# Ranking antibody variants against Xenopus macrophage migration inhibitory factor

The target was macrophage migration inhibitory factor from Xenopus laevis.

Target sequence: PVFTIRTNVCRDSVPDTLLSDLTKQLAKATGKPAEYIAIHIVPDQIMSFGDSTDPCAVCSLCSIGKIGGPQNKSYTKLLCDILTKQLNIPANRVYINYYDLNAANVGWNGSTFA

Starting Fv, with heavy (HC) and light (LC) chains each numbered sequentially: VH: EVQLVQSGAEVKKPGSSVKVSCKASGYTSKFYLIHWVRQAPGQGLEWIGEIDVFFGKTKYNQKFKDRATLTVDKSTSTAYMELSSLRSEDTAVYYCARQPIFDKVSGMDVWGQGTLVTVSS VL: DIQMTQSPSSVSASVGDRVTITCKASQSVLLNLAWYQQKPGKSPKLLIYKADTLFSGVPSRFSDSGSGTDFTLTISSLQPEDFATYFCQQSFYDPLTFGGGTKVEIK

All structures and mutation effects described here were computed, and none was measured in an experiment.

## 1. HC F31Y/F55L/K104D

HC F31Y/F55L/K104D ranked slightly higher than the start and became the incumbent. HC Y31 kept target W108 and F113 but left Y36, while HC L55 preserved the phenylalanine's contacts. HC D104 hydrogen-bonded to the backbone of target K66, which the lysine had only grazed. Removing a positive charge there may have helped, though the mutations were not separated. Meanwhile, LC L31 lost target S74, and LC K50 lost its hydrogen bond to target A29.

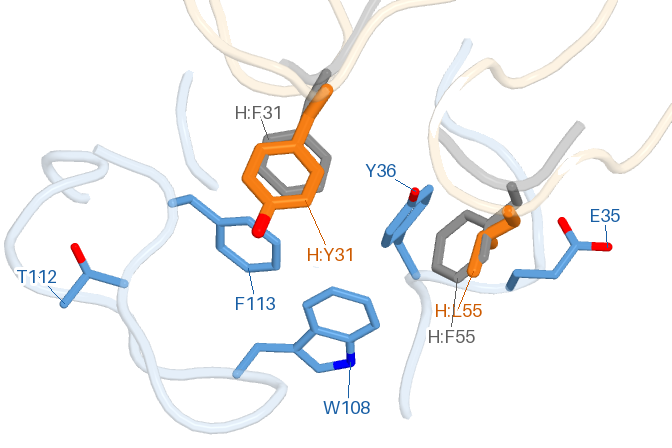
HC F31Y/F55L with target E35, Y36, W108, T112 and F113, showing old side chains in gray, new ones in orange and target residues in blue. Each close-up shows one of several predicted models, with close polar atoms joined by dashes; the text counts only contacts that most of the models share.

## 2. LC F92Y

LC F92Y left the ranking essentially unchanged and was not kept. The tyrosine rested against target K28 but, unlike phenylalanine, not A29. HC D103 also lost its backbone hydrogen bond to target K66.

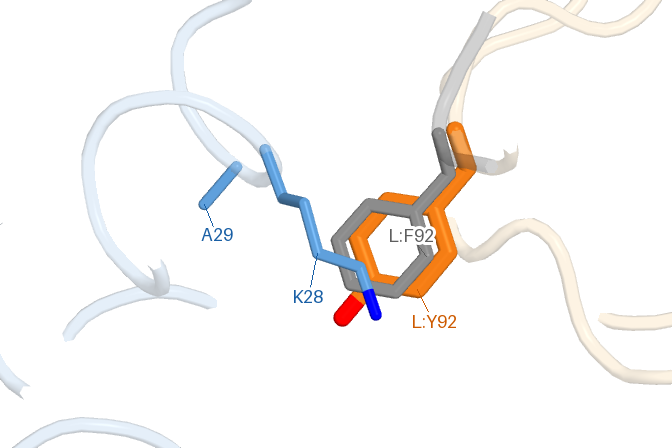
LC F92Y beside target K28 and A29.

## 3. HC F54L and LC L31F

HC F54L with LC L31F was inferior by the score, so the incumbent stayed. HC L54 still met target W108, whereas LC F31 kept target P70 but lost Q71. HC D103 and S106 lost contacts with target K66, and HC D52 stopped packing against target Y36, suggesting that the altered side-chain sizes shifted the wider fit.

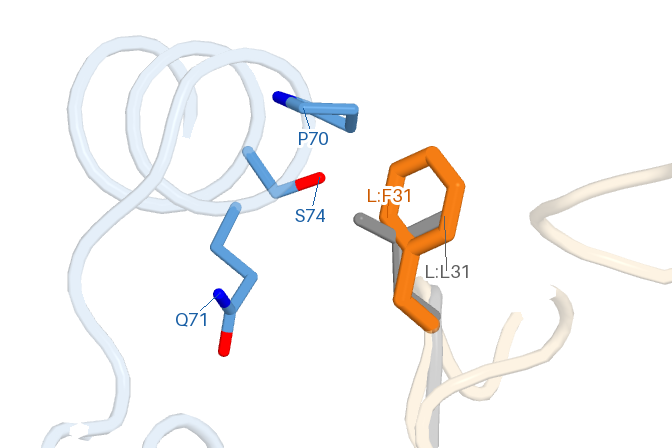
LC L31F near target P70, Q71 and S74.

## 4. HC D103S and LC F92Y

HC D103S with LC F92Y was expected to enhance affinity slightly, and both were carried forward. HC S103 gave up the aspartate's backbone hydrogen bond to target K66, while LC Y92 retained target K28 and A29. Since LC F92Y alone had been neutral, the gain probably needed the serine, although the contacts did not show why.

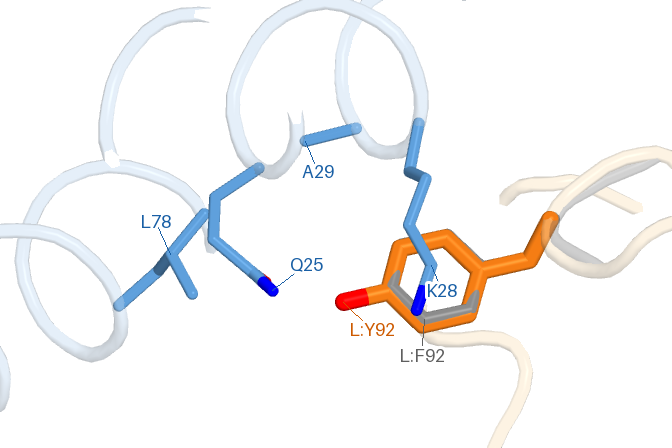
LC F92Y among target Q25, K28, A29 and L78.

## 5. HC Y31F/I101W/F102M

HC Y31F/I101W/F102M ranked about level with the incumbent, which was retained. The larger HC W101 added packing against target K32, but HC M102 lost target Y36 and HC F31 lost target W108. Backbone hydrogen bonds to target K66 appeared as several LC contacts disappeared, so gains and losses may have cancelled.

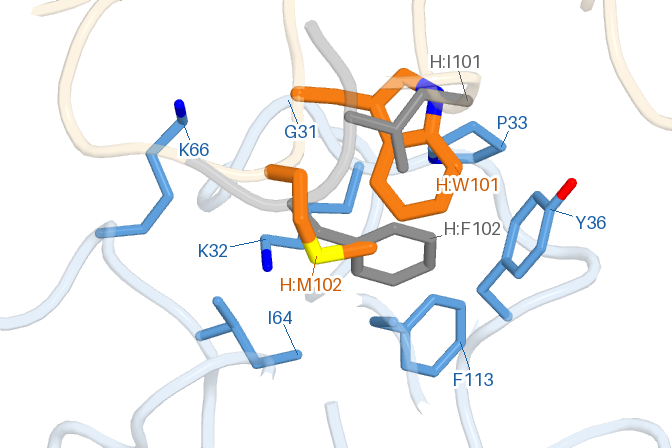
HC I101W/F102M with target K32, P33, Y36, I64 and F113.

## 6. HC I101Q/S106D

HC I101Q/S106D was expected to reduce affinity and was set aside. HC D106 turned a hydrogen bond with target K66 into a salt bridge. However, polar HC Q101 lost the isoleucine's packing against target P33 and Y36, and HC D52 also let go of that tyrosine. The new charge pair apparently could not repay those losses.

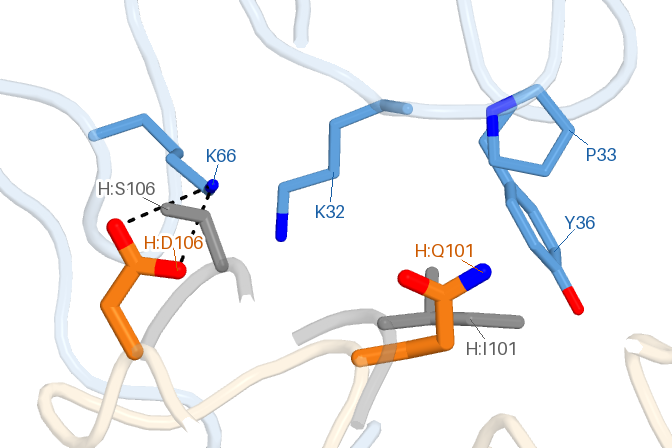
HC I101Q/S106D beside target K32, P33, Y36 and K66.

## 7. HC Q99E and LC A51G

The variant combining HC Q99E and LC A51G was superior by the score and became the incumbent. Neither new residue contacted the target steadily, and HC Q99 had merely brushed target G31. HC S103 and V105 gained backbone hydrogen bonds to target K66, while HC I101 lost one to target K32. The benefit was plausibly indirect, through the positioning of CDR-H3.

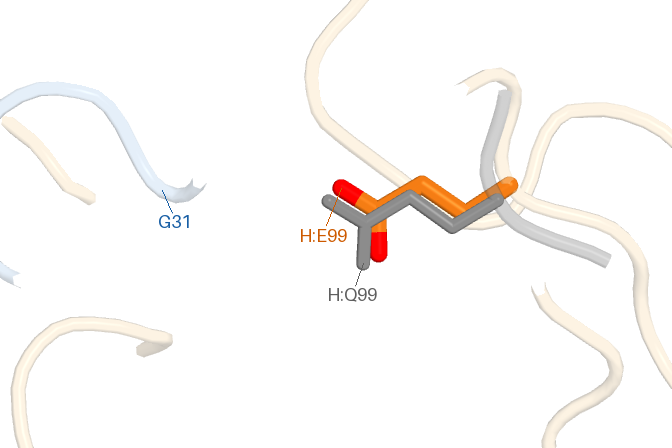
HC Q99E with target G31.

## 8. LC L30S

LC L30S made no appreciable difference to the score and was not adopted. Serine hydrogen-bonded to target S74, which leucine had only skimmed. Such a bond may gain little because both hydroxyls could otherwise bond with water.

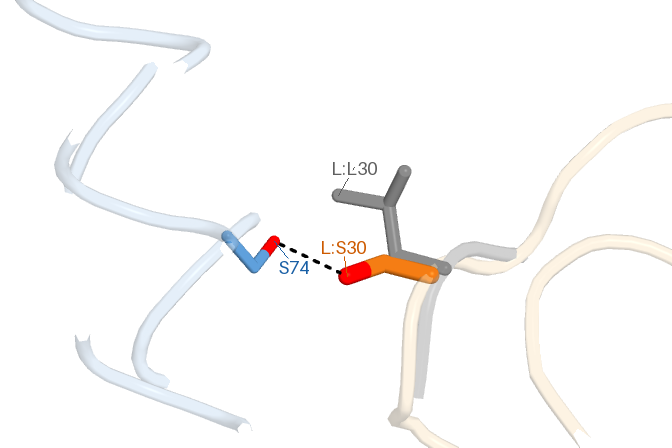
LC L30S beside target S74.

## 9. HC F54Y/I101V/F102V

HC F54Y/I101V/F102V ranked lower and was dropped. HC Y54 added a hydrogen bond to target N109, and HC V101 kept target P33 and Y36. The shorter HC V102 no longer reached target Y36, however, and HC S103 and V105 lost their backbone bonds to target K66. Trimming CDR-H3 may have loosened its fit.

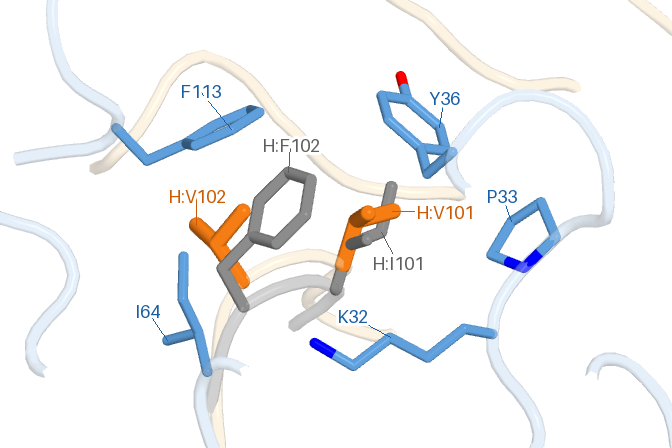
HC I101V/F102V among target K32, P33, Y36, I64 and F113.

## 10. HC S103I and LC L30H/N32E

HC S103I with LC L30H/N32E ranked far lower, leaving the incumbent in place. The mutated LC positions remained at the fringe of the interface. Hydrogen bonds to target K66 vanished from HC positions 103, 105 and 106, and LC K50 came near that lysine's positive charge. Exchanging polar partners for repulsion could explain the fall, though no single mutation could be blamed.

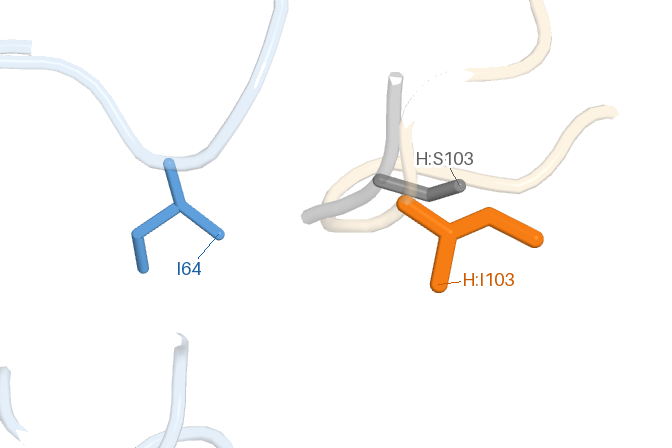
HC S103I with target I64.

## 11. HC S103A

Predicted affinity was about the same with HC S103A, so serine stayed. Alanine preserved the backbone hydrogen bond to target K66, although HC S106 lost its own bond to that residue. The hydroxyl at HC 103 therefore seemed dispensable.

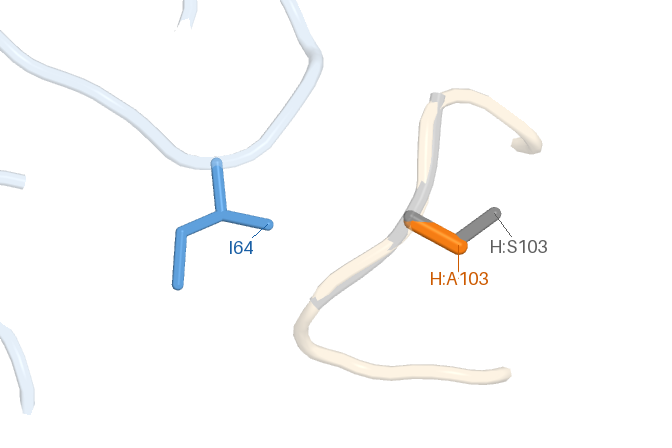
HC S103A with target I64.

## 12. HC F102L and LC N32D/K50H

HC F102L with LC N32D/K50H was far inferior by the score and was discarded. The complex could not be modelled reliably, leaving the new contacts and the cause uncertain. In the incumbent, HC F102 had lain against target Y36, I64 and F113, LC K50 had met target Q71, and LC N32 had grazed target K28 and A29.

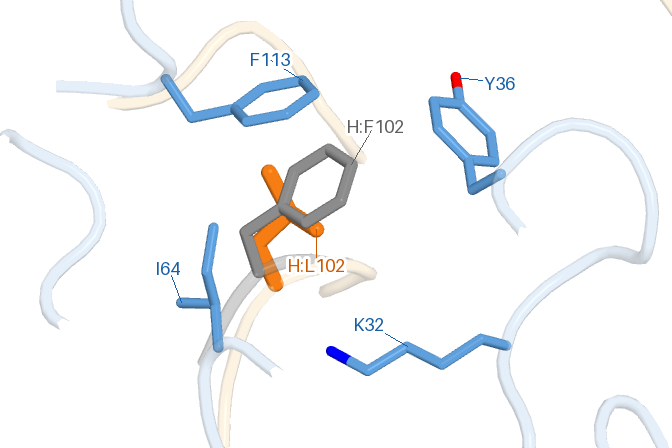
HC F102L with target K32, Y36, I64 and F113.

## 13. LC D52G

With LC D52G, the design ranked slightly higher and became the incumbent. Aspartate had made marginal contact with target P70, and glycine made no lasting contact at all. Removing a charge or freeing the CDR-L2 backbone might have helped, but the contacts offered no explanation.

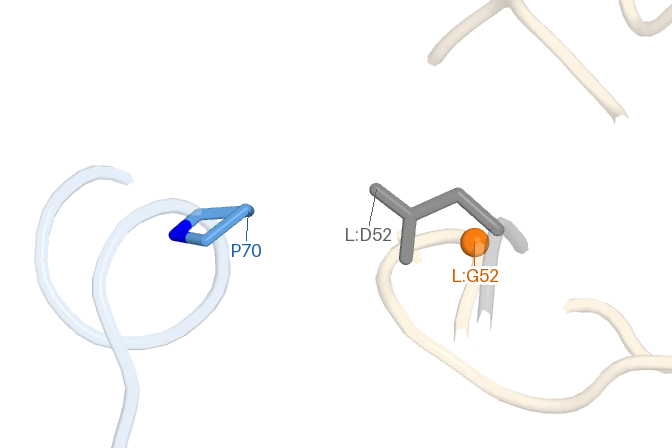
LC D52G with target P70.

## 14. HC Y31F

The reversion HC Y31F roughly tied with the incumbent, and tyrosine was retained. Phenylalanine kept target F113 but lost W108, which HC L55 picked up, perhaps in compensation. LC Y92 and Y93 lost packing against target A29 and K28, respectively, without an evident net cost.

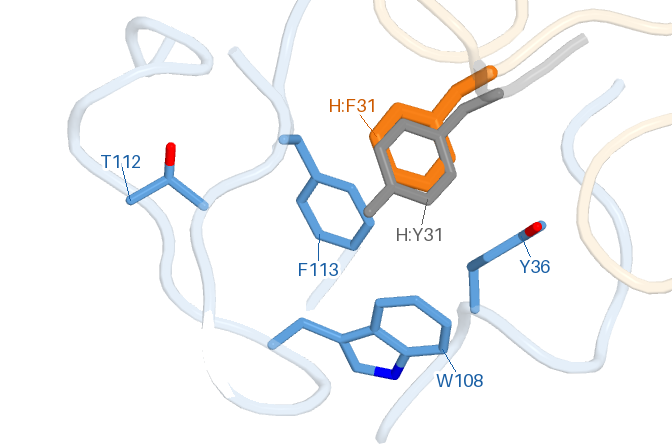
HC Y31F near target Y36, W108, T112 and F113.

## 15. HC K57H/D104E

HC K57H/D104E was predicted to reduce affinity and was not kept. HC H57 replaced the salt bridge to target E35 with a hydrogen bond, as expected of a largely neutral side chain. The longer HC E104 lost the bond to the backbone of target K66 and approached the like charge of target D100. Either change could have been costly.

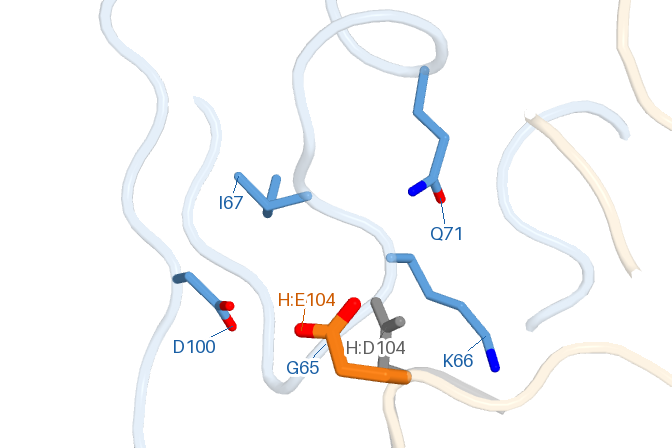
HC D104E among target G65, K66, I67, Q71 and D100.

## 16. HC F102A and LC L31S/S91W

HC F102A with LC L31S/S91W ranked lower, and the incumbent stood. HC A102 lost target Y36, while LC S31 surrendered the leucine's packing against target P70 and S74. Despite its bulk, LC W91 only brushed target K28, as serine had. Reduced nonpolar contact probably contributed, alongside lost backbone bonds from HC S103 and V105 to target K66.

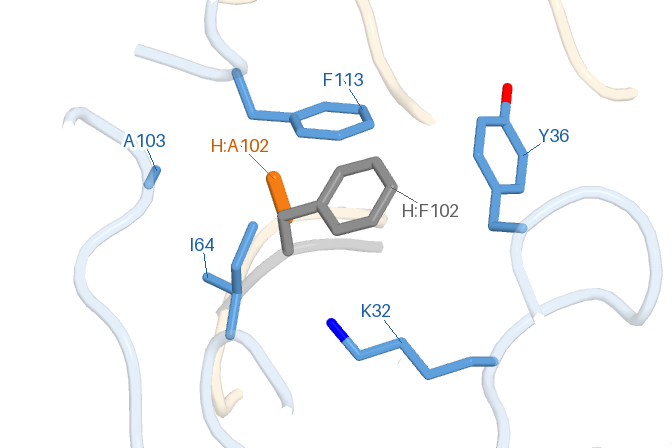
HC F102A with target K32, Y36, I64, A103 and F113.

## The final design

The best design was variant 13, carrying HC F31Y/F55L/Q99E/D103S/K104D and LC A51G/D52G/F92Y. It ranked far higher than the start, and its interface was predicted with moderate confidence.

Final sequence: VH: EVQLVQSGAEVKKPGSSVKVSCKASGYTSKYYLIHWVRQAPGQGLEWIGEIDVFLGKTKYNQKFKDRATLTVDKSTSTAYMELSSLRSEDTAVYYCAREPIFSDVSGMDVWGQGTLVTVSS VL: DIQMTQSPSSVSASVGDRVTITCKASQSVLLNLAWYQQKPGKSPKLLIYKGGTLFSGVPSRFSDSGSGTDFTLTISSLQPEDFATYFCQQSYYDPLTFGGGTKVEIK

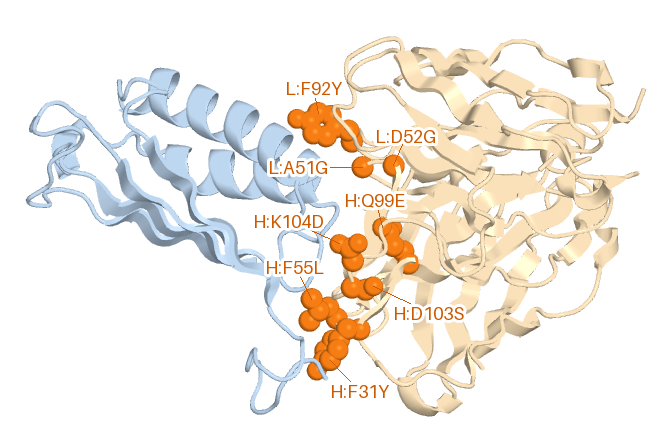
The whole final complex, with the target pale blue, the binder pale orange and side chains that differ from the start as orange spheres.

## What the target wants from a binder

The predictions favored substantial hydrophobic side chains in CDR-H3, with HC I101 against target P33 and Y36, and HC F102 against target Y36, I64 and F113. They also favored hydrogen bonds from HC 103–105 to target K66, with a small, neutral residue at HC 103 and aspartate at HC 104.

Around this core, the preferred designs placed aromatic rings at HC 31 and 54 against the target's W108 and F113 patch, bonded HC D52 to target Y36, and paired positive HC K57 with target E35. LC L31, K50, Y92 and Y93 covered the target's helices. Glutamate at HC 99 and glycines at LC 51 and 52 accompanied gains without steady target contact.

The predictions disfavored variants with a polar or smaller residue at HC 101, an aliphatic replacement at HC 102, a substitute for LC L31, an acid at LC 32, or histidine at HC 57 alongside a longer acid at HC 104. These cautions all came from combined mutations, so each remained tentative for its individual position.